The target was odorant binding protein 6 from Scleroderminae.

Target sequence: MRRIVAVFALCLVFGVYQARSATLDDDEEQEKMKKYKEECIPETGVERSYVDDAELGILRLDEKLACYAACMMKKVGVMRADGSINDEVAISKIPSGINQEKATEVFHKCKRVPSKNHCLKAGLMAKCFVDNQDYVLGD

Starting nanobody (VHH), numbered sequentially along the chain: QVQLVESGGGLVRTGGSLRLSCAASGSISDYVITKWYRQAPGLQREWIATIFEGFLPKYASSVEGRFTGSRENEETVYLYLNNLEPEDTAVYYCEVIDLFTDDSYWGQGTQVTVSS

This is the structural model for those sequences.
């Protein structure tokens, strides 16, 4: 249950590979996310096992995983080059199978984390989403 | 006013253990990074650990595997020093960086002395 839910947090913020679709089946979108993952891993030097764990909601959050999150957010357009967050794009990435109002609320809460460092900002946002996943899923 | 106090230093034999604490008094935000440093006589201050809630702790290679940092609460961070060696003799300092204000705070230091 929670591992499927943690995949939501990754899909919303990181634009990472969906382990189980919370959106309609879209092989093109899934393949695009897989391509971004394969680009961002070597770009940041993150351990692949940390990325795999994060996709299951287990955050072994080091600097490299945080930079991986920033890389992914930029690839999908959620984070702009200057580190600012594109709300419209981020909200459009909320999976259709979850409560849109609660997910939007948590997004606005989590984007307020303080940091000028793009990696730290992305990492803190990811942790915030994981910490608030029970609220979004209604449990 | 934020004030940091390091404590837990002392004299210990080679192979011994100590627990250092970095305690903040006053108002700090929920988003702080705690860094530990040490300075041996005649040497420059050396970073040894970074503790940040939600992130994996990071250590200098000279202490990795022997030193462990953990956050007790918003105001207190511990540094556990294990398998101490004479080369670990130094004054140990904590630095707290508030990410909201970019302010940095330092303690006065606590002496660790490792005898053979």
């Amino acid at each position: 249950m929670r591992r499927i839910v943690a995949v939501f947090a990754l899909c919303l913020v990181f634009g990472v590979y969906q382990a189980r679709s919370a959106t309609l089946d879209d092989d093109e979108e899934q393949e695009k996310m897989k391509k971004y993952k394969e680009e961002c891993i070597p770009e940041t030097g993150v351990e692949r096992s940390y990325v795999d764990d994060a996709e299951l909601g287990i955050l072994r959050l080091d600097e490299k995983l945080a930079c991986y999150a920033a890389c992914m957010m930029k690839k999908v357009g959620v984070m702009r080059a200057d580190g600012s967050i594109n709300d419209e794009v981020a909200i459009s990435k909320i999976p259709s199978g979850i409560n849109q109002e609660k997910a939007t609320e948590v997004f606005h809460k989590c984007k307020r984390v303080p940091s000028k460092n793009h990696c730290l900002k992305a990492g803190l946002m990811a942790k915030c989403f994981v910490d608030n996943q029970d609220y979004v899923l209604g449990d | 006013q934020v004030q940091l106090v390091e404590s837990g230093g002392g004299l210990v034999r080679t192979g011994g253990s100590l627990r250092l604490s970095c305690a903040a008094s006053g108002s700090i935000s929920d988003y702080v990074i705690t860094k530990w440093y040490r300075q041996a006589p005649g040497l420059q201050r050396e970073w040894i650990a970074t503790i940040f809630e939600g992130f994996l702790p990071k250590y200098a290679s000279s202490v990795e595997g022997r030193f462990t940092g953990s956050r007790e609460n918003e105001e207190t961070v511990y540094l556990y020093l294990n398998n101490l060696e004479p080369e670990d003799t130094a004054v140990y300092y904590c630095e707290v960086i508030d990410l909201f204000t970019d302010d940095s705070y330092w303690g006065q230091g606590t002496q660790v002395t490792v005898s053979s």

All structures and binding effects described here were predicted by computation, and none was measured.

The first variant, Asp103Glu in the binder's CDR3, appeared neutral for predicted binding. Neither aspartate nor glutamate kept a steady contact with the target, so the longer acid presumably had nothing to reach. The starting design remained the running best.

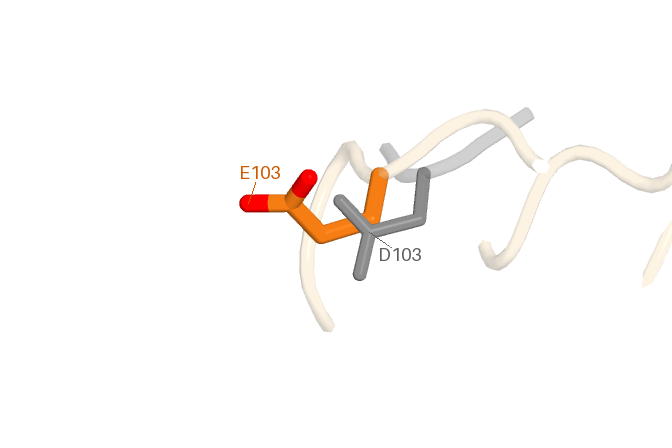
Asp103Glu, with the old side chain gray and the new one orange; target residues, blue in the close-ups, are too distant to be drawn here. Only one of the repeated predictions is pictured each time, with dashes for its possible hydrogen bonds; the text counts only contacts that most of the models share.

Grafting Phe100Glu onto the running best improved its modelled grip on the target. This CDR3 residue lay against target Pro114 both before and after, so the contacts did not explain the gain. A charged side chain may simply have suited the spot better than an aromatic ring. The change was carried forward into a new running best.

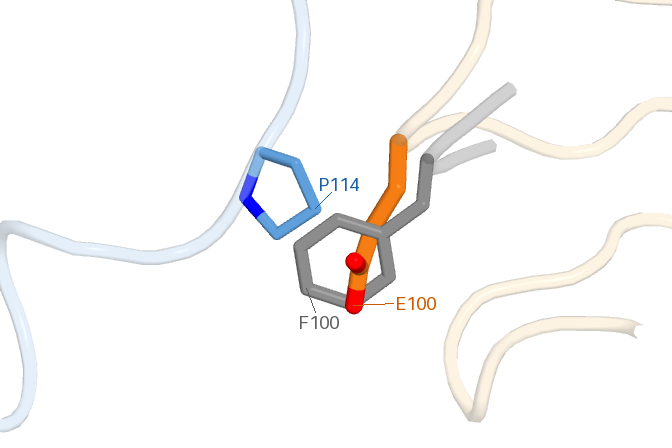
Phe100Glu beside target Pro114.

What Leu56His did to predicted binding was weaken it greatly. In CDR2, Leu56 had rested against target Arg60 and Leu61, with a hydrogen bond between its own backbone and that of Leu61. With histidine, the binder could not be placed reliably. A flat, polar ring was probably a poor substitute for an aliphatic side chain along this target loop, and leucine stayed.

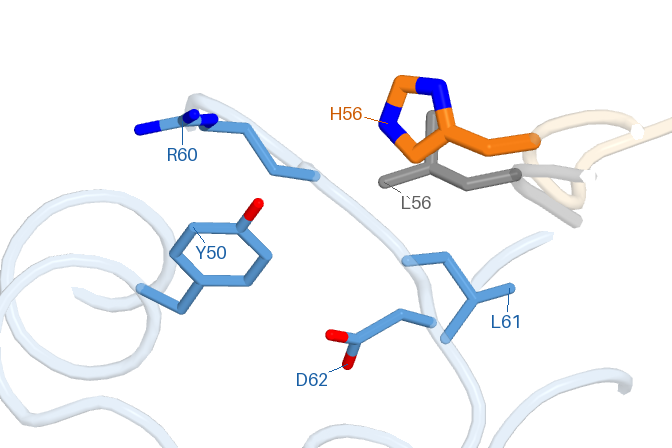
Leu56His with target Tyr50, Arg60, Leu61 and Asp62.

Our calculations indicated that Glu53Asp was neutral toward complex formation. The change shortened a CDR2 side chain while preserving its charge, and neither form had a lasting contact with the target. It was not carried forward.

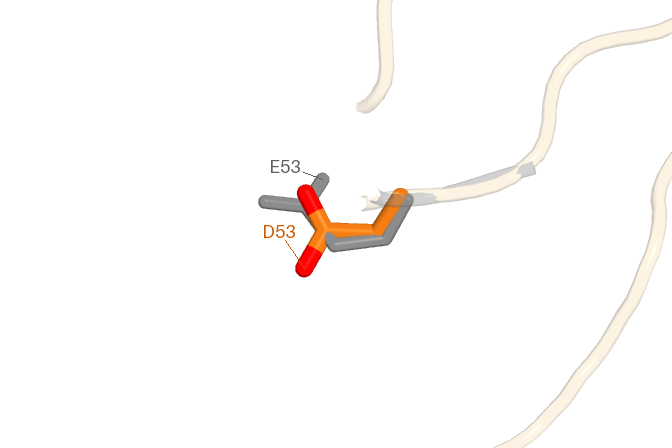
Glu53Asp, with no target residue near enough to be drawn.

Given Phe55Tyr, the binder was expected to bind far worse. Phe55 in CDR2 had nestled among target Leu61 and Asp62 in a loop and Ala66, Leu120, Gly123 and Leu124 in helices. The variant had no dependable bound structure. Tyrosine adds only a hydroxyl, which suggested that this largely nonpolar pocket lacked either the room or a hydrogen-bond partner for it. Phenylalanine was retained.

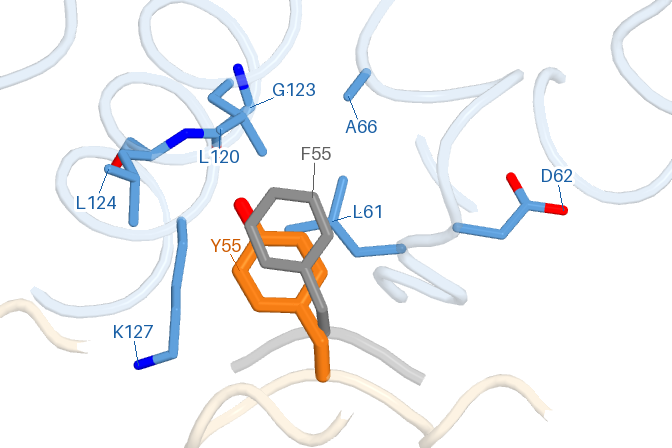
Phe55Tyr laid onto the earlier design's pose, among target Leu61, Asp62, Ala66, Leu120, Gly123, Leu124 and Lys127.

With Phe55Val in place, the modelled binder plausibly bound the target far worse. The phenyl ring had spanned the pocket from target Leu61 to Leu124, whereas the valine variant found no convincing position. Valine is hydrophobic but short and branched near the backbone, so nonpolar character alone seemed insufficient without the ring's size and shape. The change was dropped.

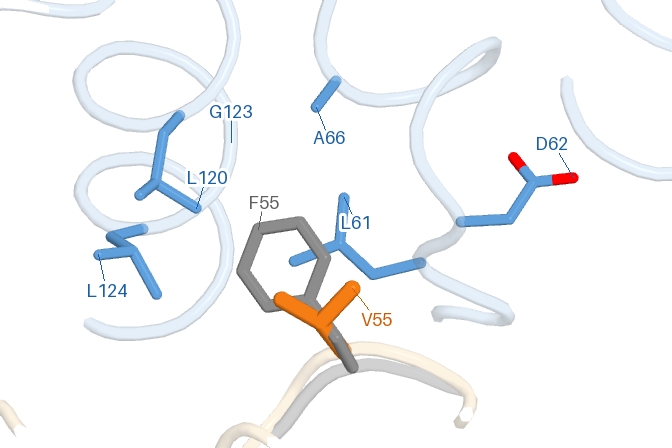
Phe55Val among target Leu61, Asp62, Ala66, Leu120, Gly123 and Leu124.

Together, Tyr31Phe, Phe55Tyr and Leu56Val appeared to compromise predicted binding severely. They altered the CDR1 residue lying on target Val113 and Pro114, the ring in the pocket, and its neighbor along target Arg60 and Leu61. No trustworthy complex emerged. Phe55Tyr had been very damaging alone and could have accounted for the result, leaving the other changes unjudged. None was kept.

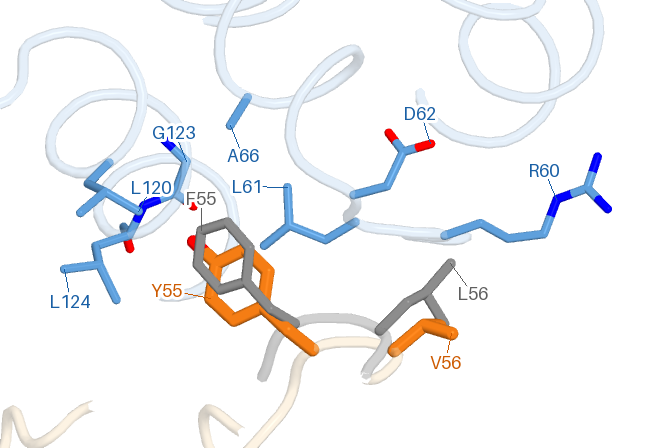
Phe55Tyr and Leu56Val laid onto the earlier design's pose, with target Arg60, Leu61, Ala66, Leu120 and Leu124.

Putting Leu56Ser into the running best greatly loosened its computed grip. Leucine had covered target Arg60 and Leu61, while serine left the binder's placement uncertain. Serine can in principle form the same backbone hydrogen bond, so the loss pointed to a need for nonpolar side-chain packing beside that bond. The running best stood.

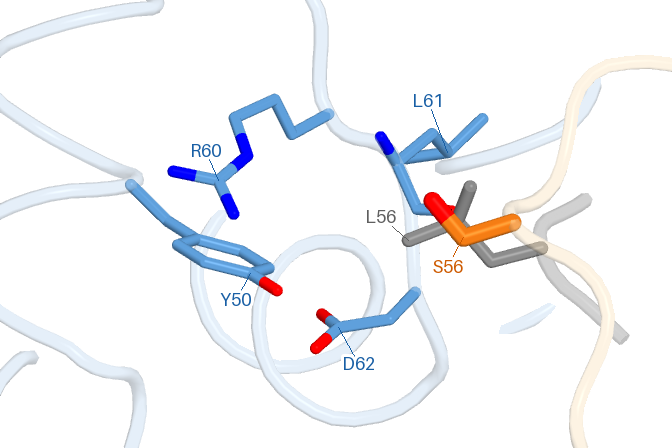
Leu56Ser with target Tyr50, Arg60, Leu61 and Asp62.

The joint effect of Tyr31Ser, Phe55Trp and Leu56Tyr was to weaken predicted binding sharply. The variant removed the CDR1 ring from target Val113 and Pro114 and enlarged both CDR2 side chains that had met target Leu61. It yielded no reliable binding geometry. Lost packing and crowding were both possible causes, but no single change could be blamed, and all were discarded.

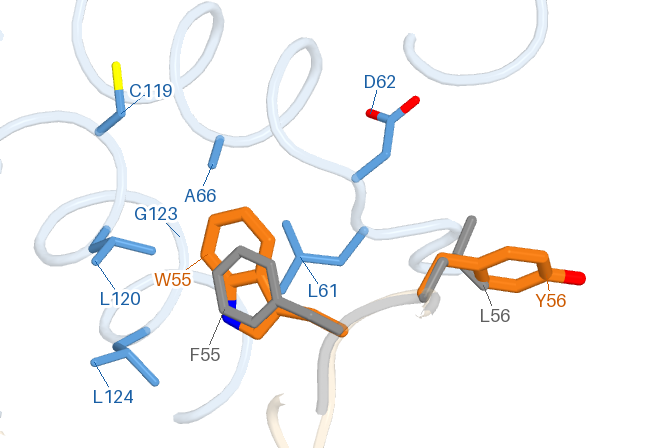
Phe55Trp and Leu56Tyr laid onto the earlier design's pose, with target Leu61, Ala66, Cys119, Leu120 and Leu124.

Calculations indicated that Tyr31Arg strongly disfavored complex formation. The tyrosine had leaned on target Val113 and Pro114, and with arginine the complex was poorly defined. Aromatic rings often stack well against proline, and a flexible, charged side chain probably could not offer this nonpolar patch an equivalent surface. Tyrosine stayed.

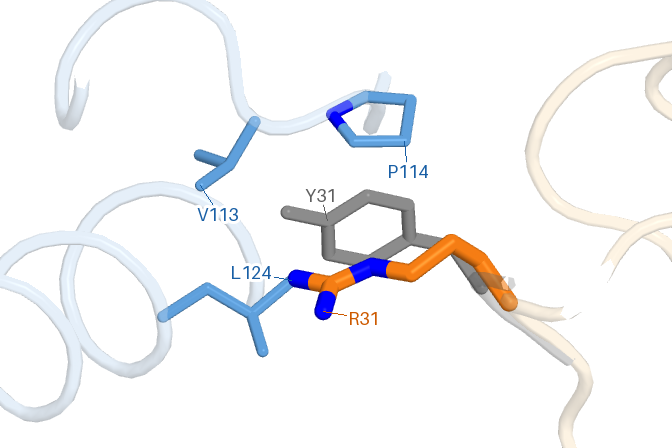
Tyr31Arg with target Val113, Pro114 and Leu124.

Given Asp30Glu, Phe52Leu and Leu56Ile, the binder was predicted to bind better. Residue 30 in CDR1 had no stable target contact in either form. In CDR2, Phe52 had touched target Leu124, whereas Leu52 met target Leu120. Ile56 preserved the packing against target Arg60 and Leu61 and the backbone hydrogen bond. Elsewhere, binder Leu99 gained contact with target Pro114 and Leu120. The smaller residue at 52 may have let the loops settle more closely, although this variant could not separate the changes. All were carried forward as the new running best.

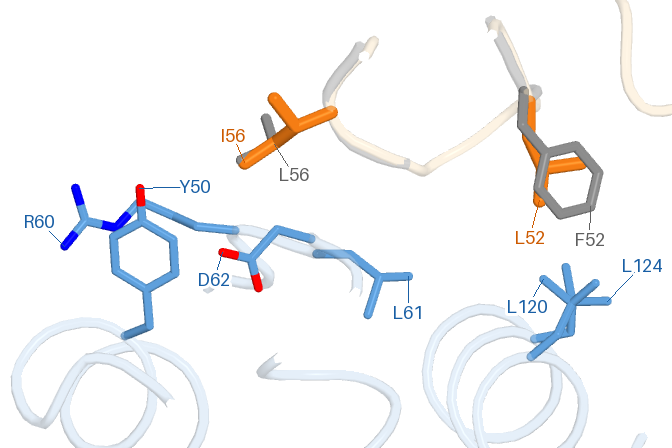
Leu56Ile and Phe52Leu with target Tyr50, Arg60, Leu61, Asp62, Leu120 and Leu124.

With Tyr31Phe, Glu53Asp and Glu100Lys in place, the binder plausibly bound worse, according to the prediction. Phe31 still met target Val113 and Pro114 but lacked the contact that Tyr31 had with target Leu124 in the running best. Residue 53 only grazed target Lys127 in either form. Lys100 remained on target Pro114, while binder Leu99 lost its contact there. The thinner packing or the charge reversal near a target loop bearing Lys116 could have been responsible. The variant was set aside.

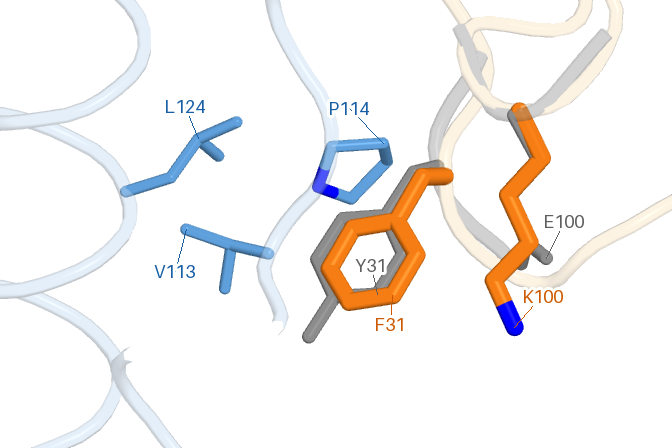
Tyr31Phe and Glu100Lys with target Val113, Pro114 and Leu124.

The reversion Ile56Leu appeared neutral for computed binding. Leucine made the same contacts with target Arg60 and Leu61, including the backbone hydrogen bond. Binder Leu52 and Leu99 both lost touch with target Leu120, at no evident cost. Either aliphatic isomer therefore seemed adequate, and the earlier gain probably had not depended on isoleucine. The running best kept Ile56.

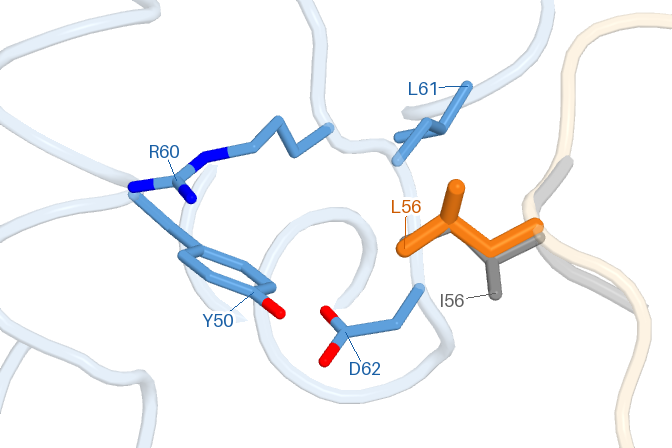
Ile56Leu with target Tyr50, Arg60, Leu61 and Asp62.

Grafting Ile28Leu, Glu53Asp and Asp102Glu onto the running best left its predicted grip about the same. Residue 28 in CDR1 made no persistent contact either way, and residue 53 still just brushed target Lys127. In CDR3, the longer Glu102 turned a marginal contact with target Lys116 into a salt bridge, while binder Leu52 came away from target Leu120. Surface salt bridges often add little because water competes for both charges, which may have applied here. None of the changes was adopted.

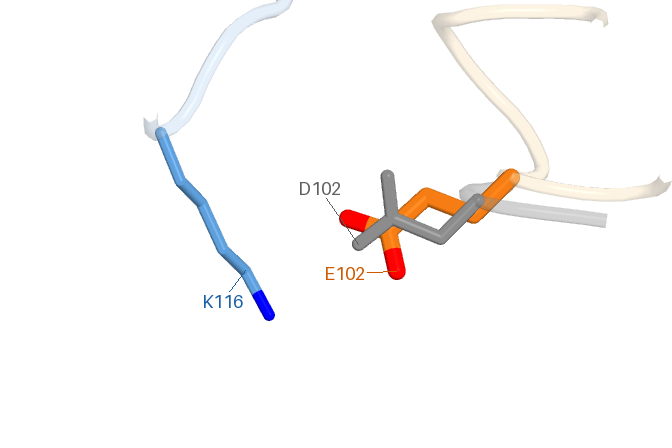
Asp102Glu beside target Lys116.

What Leu52Trp did to modelled binding was weaken it drastically. Tryptophan lay against target Leu120 just as leucine had, so the contacts offered no explanation. Phenylalanine had been accommodated here earlier, and the larger indole may have exceeded the available space. Leucine was retained.

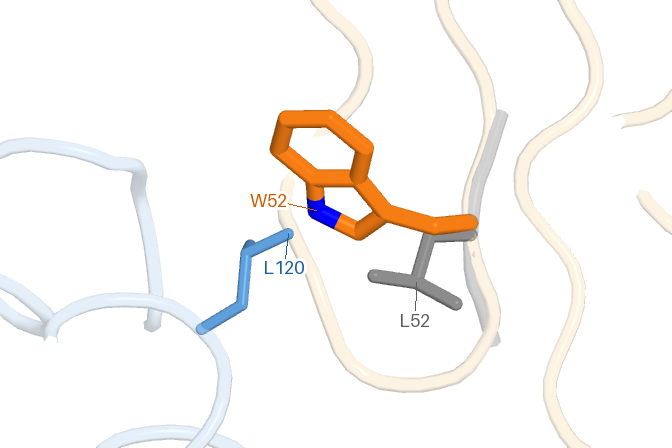
Leu52Trp beside target Leu120.

Our calculations indicated that Leu99His heavily disfavored complex formation. In CDR3, Leu99 had bridged target Pro114 and Leu120. Histidine instead formed a hydrogen bond to the backbone of target Pro114 and touched target Leu124. Binder Phe55 gained contact with target Asp62, but binder Tyr31 lost target Leu124 and binder Leu52 lost target Leu120. The new bond apparently did not repay the cost of placing a polar ring in a hydrophobic cluster, and the change was dropped.

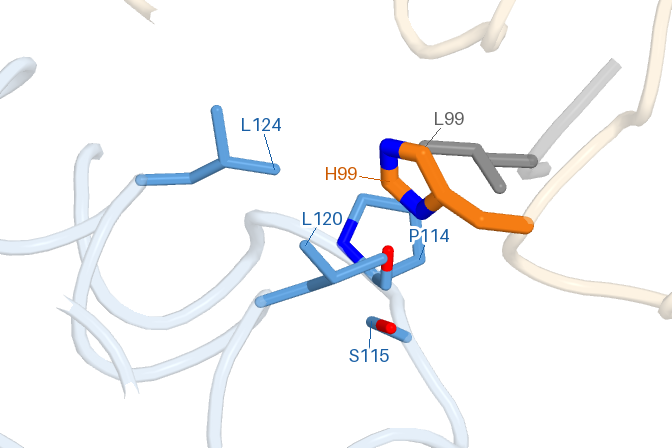
Leu99His with target Pro114, Ser115, Leu120 and Leu124.

Given Lys58Arg, Glu100Tyr and Ser104Gly, the binder was expected to bind worse. Lys58 in CDR2 had formed a salt bridge with target Glu63, which arginine scarcely reached despite carrying the same charge. Tyr100 stayed against target Pro114, and residue 104 in CDR3 had no regular contact before or after. Losing the salt bridge and restoring an aromatic ring at 100 were both credible causes, but their effects could not be separated. The running best was unchanged.

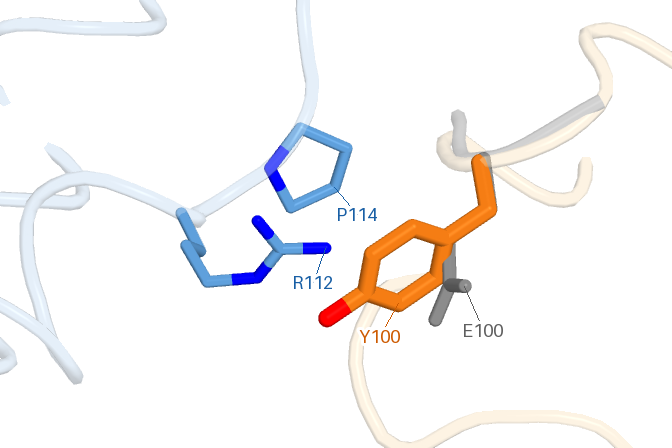
Glu100Tyr with target Arg112 and Pro114.

With Ile56Trp in place, the binder plausibly bound far worse in the computed complex. Tryptophan kept the contact with target Arg60 and the backbone hydrogen bond to target Leu61, but no longer packed against Leu61. Binder Phe55 picked up target Asp62, and binder Leu52 lost target Leu120. The bulky ring seemed unable to fit this loop as leucine and isoleucine had, and it was not kept.

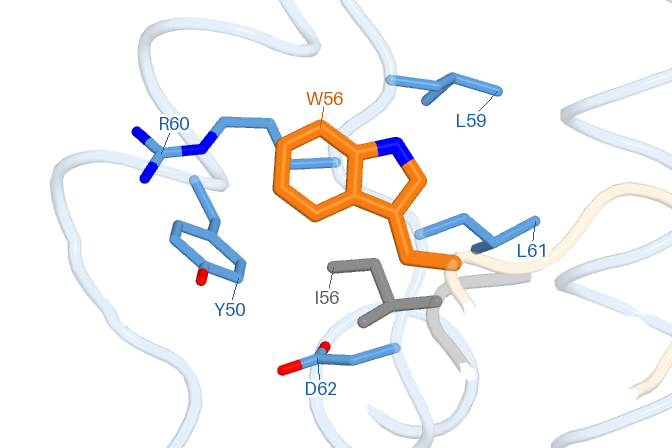
Ile56Trp with target Tyr50, Leu59, Arg60, Leu61 and Asp62.

The best design overall carried Asp30Glu, Phe52Leu, Leu56Ile and Phe100Glu. It was predicted to bind far better than the starting nanobody, with moderate confidence in its modelled interface.

Final sequence: QVQLVESGGGLVRTGGSLRLSCAASGSISEYVITKWYRQAPGLQREWIATILEGFIPKYASSVEGRFTGSRENEETVYLYLNNLEPEDTAVYYCEVIDLETDDSYWGQGTQVTVSS

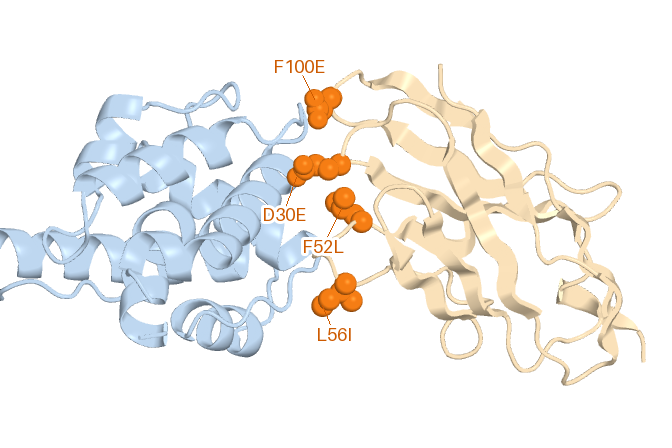
The whole final complex, with the target pale blue, the binder pale orange and the side chains that differ from the start as orange spheres.

The predictions favored a binder built around closely fitted nonpolar side chains in CDR2. Binder position 55 called for phenylalanine in the pocket lined by target Leu61, Ala66, Leu120, Gly123 and Leu124, where both tyrosine and valine were very costly. Position 56 favored leucine or isoleucine against target Arg60 and Leu61, alongside the backbone hydrogen bond. Binder Tyr31, Leu52 and Leu99 covered the adjoining surface of target Val113, Pro114, Leu120 and Leu124, though the benefit of Leu52 was never isolated.

Among the binder's charged residues, glutamate was favored over phenylalanine at 100, and Lys58 seemed worth keeping opposite target Glu63, on the weaker evidence of a combined variant. Exchanging one acid for the other at 53, 102 or 103 brought no evident gain. The predictions argued against histidine or serine at 56, histidine at 99, arginine at 31 and tryptophan at 52 or 56, and against trading hydrophobic packing for a new polar contact.